Interviewer: The target is a DUF732 domain-containing protein from Streptomyces, possibly just one domain of it.

Target sequence: MSGPDGPHRRAYLQTLETADQRLTADPDEAVDNGRNGCLDILRHKPGPTQIGNMQRRFSTQVPDLNPAAAQTVLAAARAYICPDA

Starting minibinder sequence: MTVIVRDARSGATAIAVRAPDGSVTVFAHDRETGKLRAKVTVPASRFGRPASRRDLRRLAERVLRRLR

Backbone model:
């Protein structure tokens, strides 16, 4: 999974920051987590699984990440990291 | 539930997300810079039924039209 770069990276990170600023404490890790979220989407994982996996990926920086914020991360990844998914 | 709309006239991309509580949030970013241009949240009570994919698209399109 390649990208995102330039404007797509910015849009992805700004969406995350708006949902919970702790999500972007390590921007490179946040992007990696988005790429892994894209893989879950492409592999057709059930929605609750996609959310749970995203909560786990961010658990160090955002213990108890709420499901709505995790859903927002997945939406941003789908828009800006894997738009063809 | 998520809907993504790309709009050439405004130069923005909108993401509409329906939360578990039934509310819908739309984020719109400038395509060339990636900067956030709008964030709109509509409470669940504004929908007579749980918002459909069509409802999300219509809201995203309305937000994009305001940015033109």
């Amino acid at each position: 999974m390649s990208g995102p770069d330039g404007p797509h990276r910015r849009a992805y990170l700004q969406t995350l920051e708006t949902a919970d600023q702790r999500l972007t404490a390590d921007p490179d890790e946040a992007v990696d987590n988005g790429r892994n979220g894209c893989l879950d989407i492409l592999r057709h994982k059930p929605g609750p699984t996609q959310i749970g996996n995203m909560q786990r990926r961010f658990s160090t920086q955002v213990p108890d990440l709420n499901p709505a914020a995790a859903q927002t991360v997945l939406a941003a990844a789908r828009a800006y990291i894997c738009p063809d998914a | 539930m998520t809907v993504i709309v790309r709009d050439a006239r405004s130069g923005a991309t909108a993401i509409a997300v329906r939360a578990p509580d039934g509310s819908v949030t739309v984020f719109a970013h400038d395509r060339e810079t990636g900067k956030l241009r709008a964030k709109v949240t509509v409470p669940a009570s504004r929908f007579g039924r749980p918002a459909s994919r069509r409802d999300l698209r219509r809201l995203a399109e309305r937000v994009l039209r305001r940015l033109r």

Designer: All structures and outcomes here are computed rather than measured, with each mutation judged by how a prediction model rates the interface.

Interviewer: What does G34N do, in one of the binder's loops?

Designer: Predicted binding is sharply reduced. Gly34 lies close to the target's Pro7, Arg10, Ala11 and Gln14, grazing them, and with asparagine the model cannot place the binder reliably. Glycine has no side chain and allows unusual backbone angles, so this spot may need its small size or its flexibility.

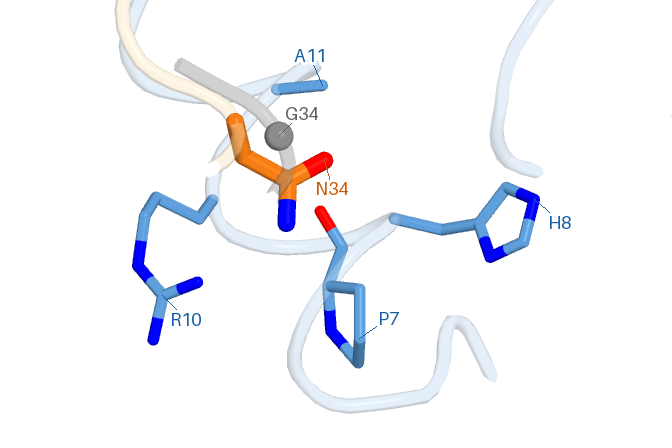
G34N beside target Pro7, His8, Arg10 and Ala11, with the old side chain in gray, the new one in orange and target residues in blue. In every panel, a dashed line is a polar contact in that particular model; some don't hold up in repeat predictions, and the text doesn't count them.

Interviewer: And R31E with G34P, in the same loop?

Designer: That design is far inferior by the score. Binder Arg31 only brushes target Pro7 in the baseline, and the variant has no dependable pose. Glutamate reverses a charge, while proline stiffens the backbone and removes the amide hydrogen that glycine offers. Either could matter.

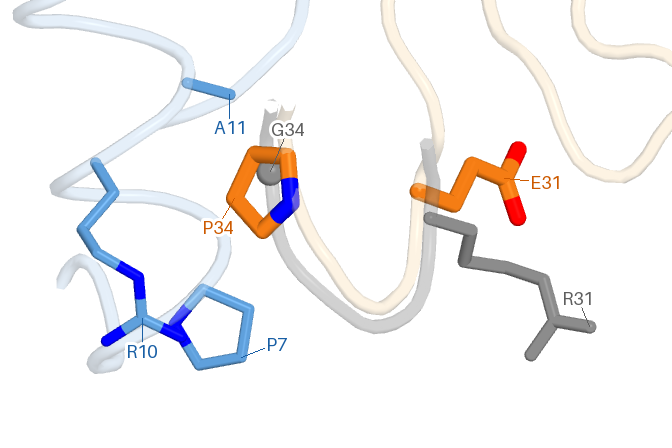
G34P and R31E, with target Pro7, Arg10 and Ala11.

Interviewer: How does I4T fare, on the first strand?

Designer: Predicted affinity decreases. Binder Ile4 rests against target Arg78 and Ala79. Threonine is shorter and more polar, so it probably covers this patch less well, though the new arrangement is too uncertain to confirm that.

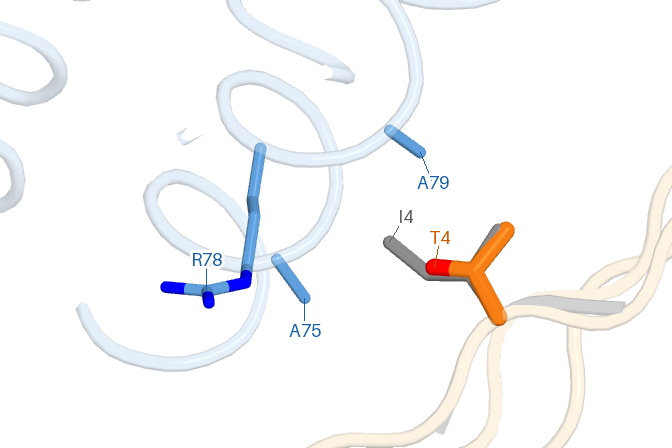
I4T, with target Ala75, Arg78 and Ala79.

Interviewer: What about K39M, on the fourth strand?

Designer: Predicted binding is reduced. Binder Lys39 lies against target Thr18. Methionine keeps a long, flexible chain but lacks the charged tip, which suggests that tip is useful. With no trustworthy pose for the variant, this remains an inference.

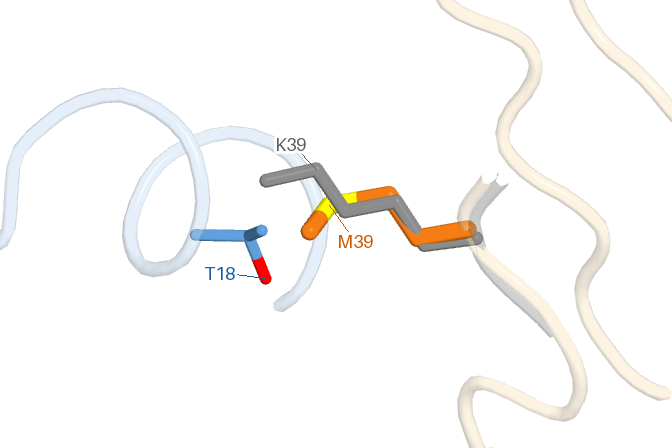
K39M, with target Thr18.

Interviewer: The next step combines V17L, on the second strand, with P20R in the loop after it.

Designer: The pair is inferior by the score. Binder Val17 contacts target Gln71, whereas leucine settles on Thr72. Binder Pro20 sits on target Ala68, but arginine only skims Asn66. Farther away, binder His29 loses its hydrogen bond to the backbone of target Ala11. The fit seems to shift, and I can't say which mutation is responsible.

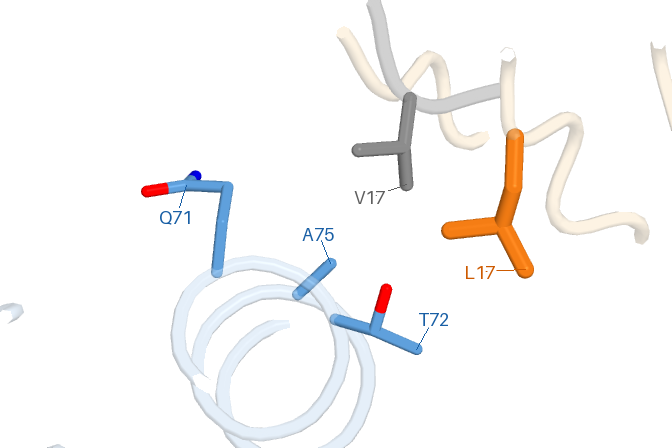
V17L, with target Gln71, Thr72 and Ala75.

Interviewer: What happens with G34L and K35T?

Designer: Predicted affinity falls, and the binder's placement becomes uncertain. Threonine removes the positive charge of binder Lys35 near target Arg10, which might be expected to ease repulsion. But leucine adds bulk where Gly34 lies close to the target. Every design that replaces this glycine has lost ground, although only G34N tests that alone.

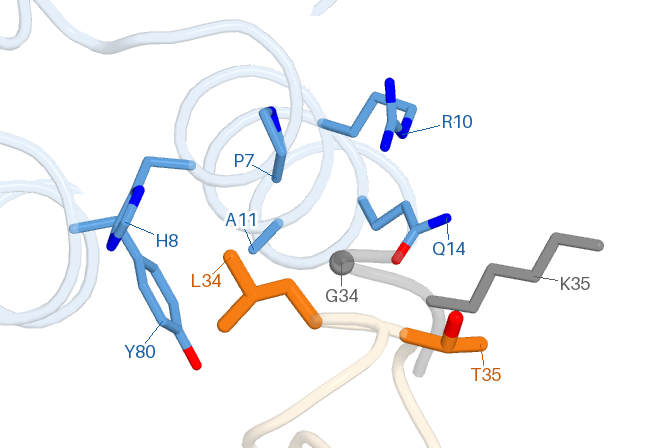
G34L and K35T, with target Pro7, His8, Arg10, Ala11, Gln14 and Tyr80.

Interviewer: And E32R together with K35Y?

Designer: Predicted binding is reduced. Binder position 32 just grazes target Pro7 with either residue. Tyr35 leans on target Arg10, replacing a like-charge pairing with a reasonable contact. However, binder Arg6 and Arg18 lose their hydrogen bonds to target Ala79 and Gln71, respectively. Those distant losses may outweigh any local gain.

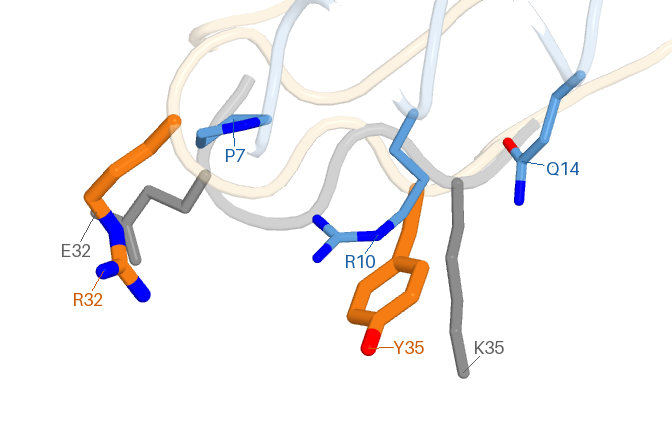
K35Y and E32R, with target Pro7, Arg10 and Gln14.

Interviewer: How does P20Y do on its own?

Designer: It is inferior by the score. The compact ring of binder Pro20 meets target Ala68 and constrains the loop, while the tyrosine variant yields no convincing pose. Both tyrosine and the earlier arginine are larger and free up the backbone, so proline's shape may suit this corner.

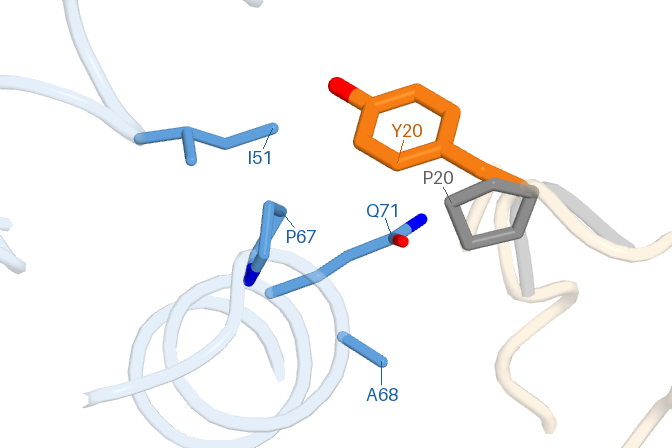
P20Y, with target Ile51, Pro67, Ala68 and Gln71.

Interviewer: What comes of I15F and H29F, on the second and third strands?

Designer: Predicted affinity decreases steeply, leaving no reliable pose. Binder Ile15 nestles against target Ala75, Ala79 and Tyr80, where a rigid ring may not fit. Binder His29 touches target Ala11 and Tyr80, and hydrogen-bonds to Thr15, Tyr80 and the backbone of Ala11. Phenylalanine cannot make those bonds. Both mutations are plausible causes.

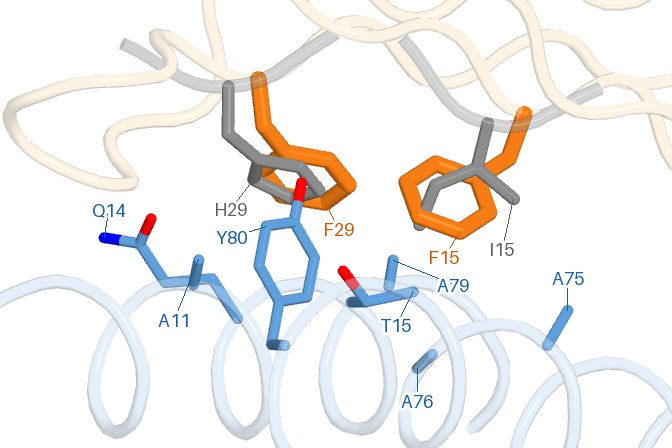
I15F and H29F, with target Ala11, Gln14, Thr15, Ala75, Ala76, Ala79 and Tyr80.

Interviewer: What about I4V with I15M, which keeps both positions hydrophobic?

Designer: Predicted binding is greatly reduced, and again the model can't settle on a placement. Valine shortens the side chain facing target Arg78 and Ala79. Methionine swaps a branched shape for a flexible one at target Ala75, Ala79 and Tyr80. I infer that shape matters as well as hydrophobicity for at least one of these isoleucines.

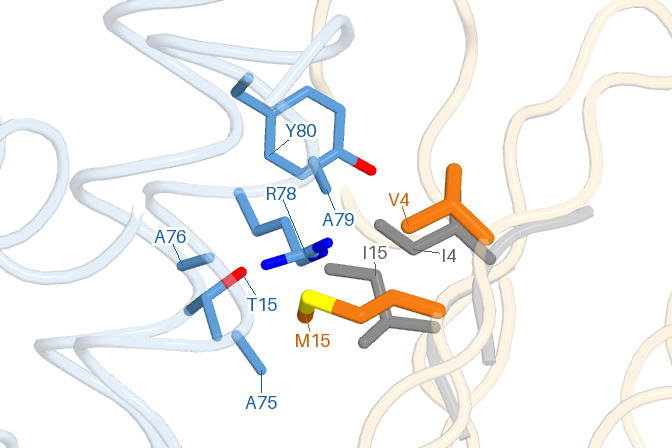
I15M and I4V, with target Thr15, Ala75, Ala76, Arg78, Ala79 and Tyr80.

Interviewer: What does M1S do, at the binder's N-terminus?

Designer: Predicted binding is improved, and this design becomes the baseline. Met1 makes only glancing contact with target Gln71, whereas Ser1 hydrogen-bonds to it through the binder's backbone. The smaller side chain may let the chain end move into position.

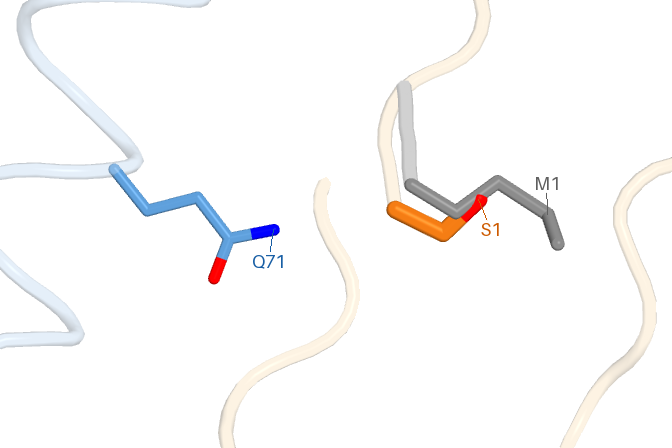
M1S, with target Gln71.

Interviewer: With Ser1 in place, how does A19F fare on the second strand?

Designer: It is far inferior by the score. Binder Ala19 hardly reaches target Ala68, and phenylalanine packs against it. Binder Phe27 also gains contact with target Thr18, as does His29 with Gln14 and Thr15. Yet the baseline's backbone hydrogen bond between binder Gly34 and target Ala11 disappears, along with the bond from binder Lys39 to the backbone of Thr18. In this setting, the extra packing appears to come at the expense of polar anchors.

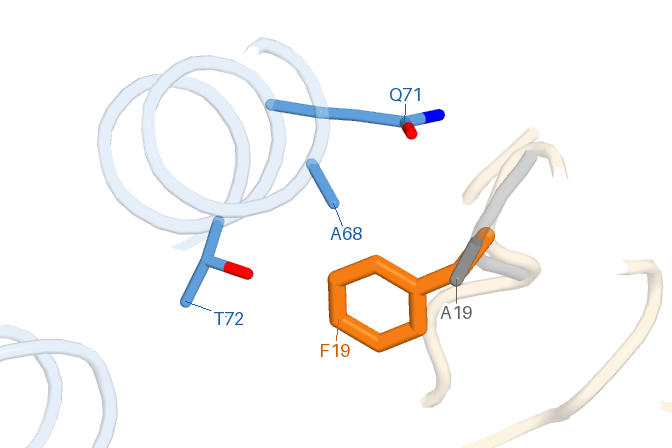
A19F, with target Ala68, Gln71 and Thr72.

Interviewer: And I15T combined with F27W?

Designer: Predicted affinity drops markedly, and the binder docks differently. Binder position 15 gives up its packing on target Ala75, Ala79 and Tyr80, and the new threonine instead touches the target's Thr15 and hydrogen-bonds to Tyr80. On the third strand, binder Phe27 lies on target Thr15 and Thr72, but tryptophan lies on Gln14 and Thr18. Shrinking one central side chain while enlarging another probably spoils the original fit.

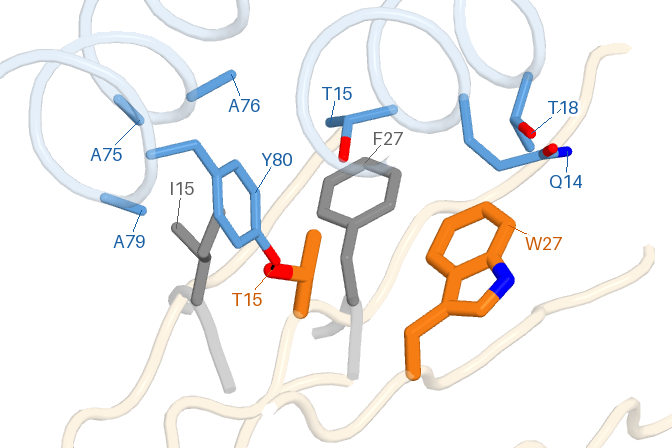
I15T and F27W, with target Gln14, Thr15, Thr18, Ala75, Ala76, Ala79 and Tyr80.

Interviewer: What about T2V on the first strand, plus E61R in the binder's helix?

Designer: Predicted binding is strongly reduced. Binder Val2 keeps threonine's contact with target Ala75 and adds Thr72, while position 61 has no consistent target contact either way. Hydrogen bonds vanish between binder Arg18 and target Gln71, binder Gly34 and target Ala11, and binder Lys39 and target Thr18. These losses fit the outcome, but the local contacts don't explain why they occur.

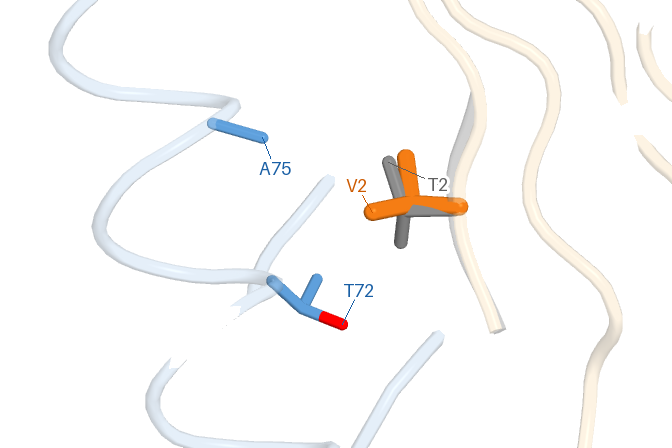
T2V, with the old binder laid onto the new pose, beside target Thr72 and Ala75.

Interviewer: How do R31N and K35R do together?

Designer: Predicted affinity increases, so both join Ser1 in the baseline. Binder Asn31 brushes target Pro7, just as arginine does. Lys35 only skims target Arg10 and Gln14 in the previous baseline, and Arg35 puts its positive charge close to Arg10. Binder Phe27 gains packing on target Thr18, while Lys39 loses its hydrogen bond to that residue's backbone. These contacts don't clearly explain the gain, and neither mutation can claim it alone.

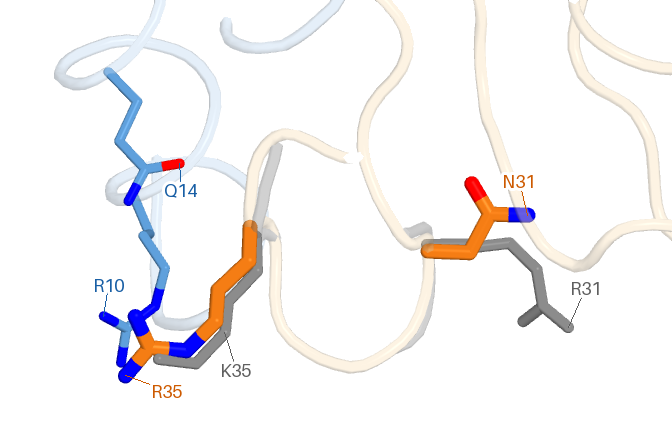
K35R and R31N, with target Arg10 and Gln14.

Interviewer: What is the effect of V17T with H29F?

Designer: That variant is far inferior by the score, with no credible pose. Threonine puts a hydroxyl where binder Val17 presses on target Gln71. Phenylalanine again removes binder His29's ability to hydrogen-bond with target Ala11, Thr15 and Tyr80. Both designs containing H29F do very poorly, which points to the histidine, though each carries another mutation.

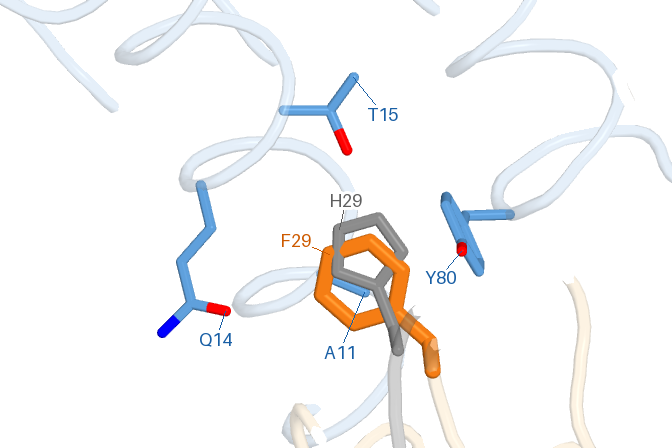
H29F, with target Ala11, Gln14, Thr15 and Tyr80.

Interviewer: And V17L paired with A19F?

Designer: Predicted binding is improved, and both are carried forward. Binder Leu17 keeps valine's contact with target Gln71 and extends to Ala75. Phe19 packs against target Ala68 and Gln71, which alanine scarcely reaches, while binder Pro20 lets go of Ala68. Each mutation appears earlier in an inferior design, so context matters. They may fit the target helix better together, or the loop mutations now in the baseline may help accommodate them.

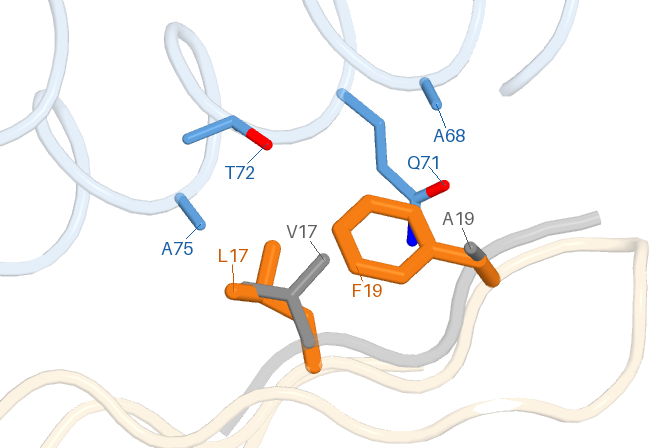
V17L and A19F, with target Ala68, Gln71, Thr72 and Ala75.

Interviewer: Which design is the best overall?

Designer: This latest one, carrying M1S, V17L, A19F, R31N and K35R. It is far superior to the start by the score, and its interface is predicted with confidence.

Final sequence: STVIVRDARSGATAIALRFPDGSVTVFAHDNETGRLRAKVTVPASRFGRPASRRDLRRLAERVLRRLR

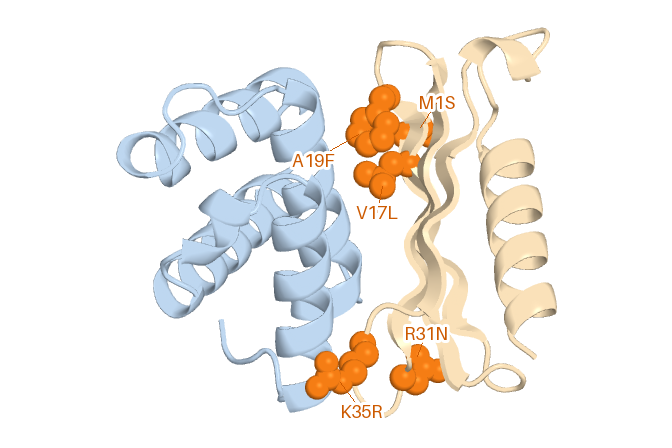
The whole final complex, with the target in pale blue, the binder in pale orange and the side chains that differ from the start as orange spheres.

Interviewer: So what does this target want from a binder?

Designer: The predictions favor a sheet whose side chains fit closely against the target's alanine-rich helical surface. Binder Ile4 covers target Arg78 and Ala79, and Ile15 covers Ala79 and Tyr80, with branched hydrophobic shapes preferred. Binder Thr2 and Thr13 flank them, on target Ala75 and Tyr80. Binder Phe27 spans target Thr15, Thr18 and Thr72, while Leu17 and Phe19 together supply larger nonpolar side chains over Ala68, Gln71 and Ala75.

They also favor polar anchors. Binder His29 offers a ring that can hydrogen-bond to target Ala11, Thr15 and Tyr80. Binder Arg6 bonds to the backbone of target Ala79, and the backbones of binder Arg18, Thr33, Gly34 and Leu36 bond to target Gln71, Arg10, Ala11 and Gln14, respectively. Lysine is preferred to methionine at binder position 39, beside target Thr18. Serine beats methionine at position 1, although its hydrogen bond does not clearly persist in the final model.

By these predictions, avoid replacing binder Gly34, shortening Ile4, reshaping Ile15 or stripping the polar groups from position 29, remembering that the evidence for the last two comes from paired mutations. Don't assume that a like charge near target Arg10 must go, or that added packing helps when hydrogen bonds are lost elsewhere.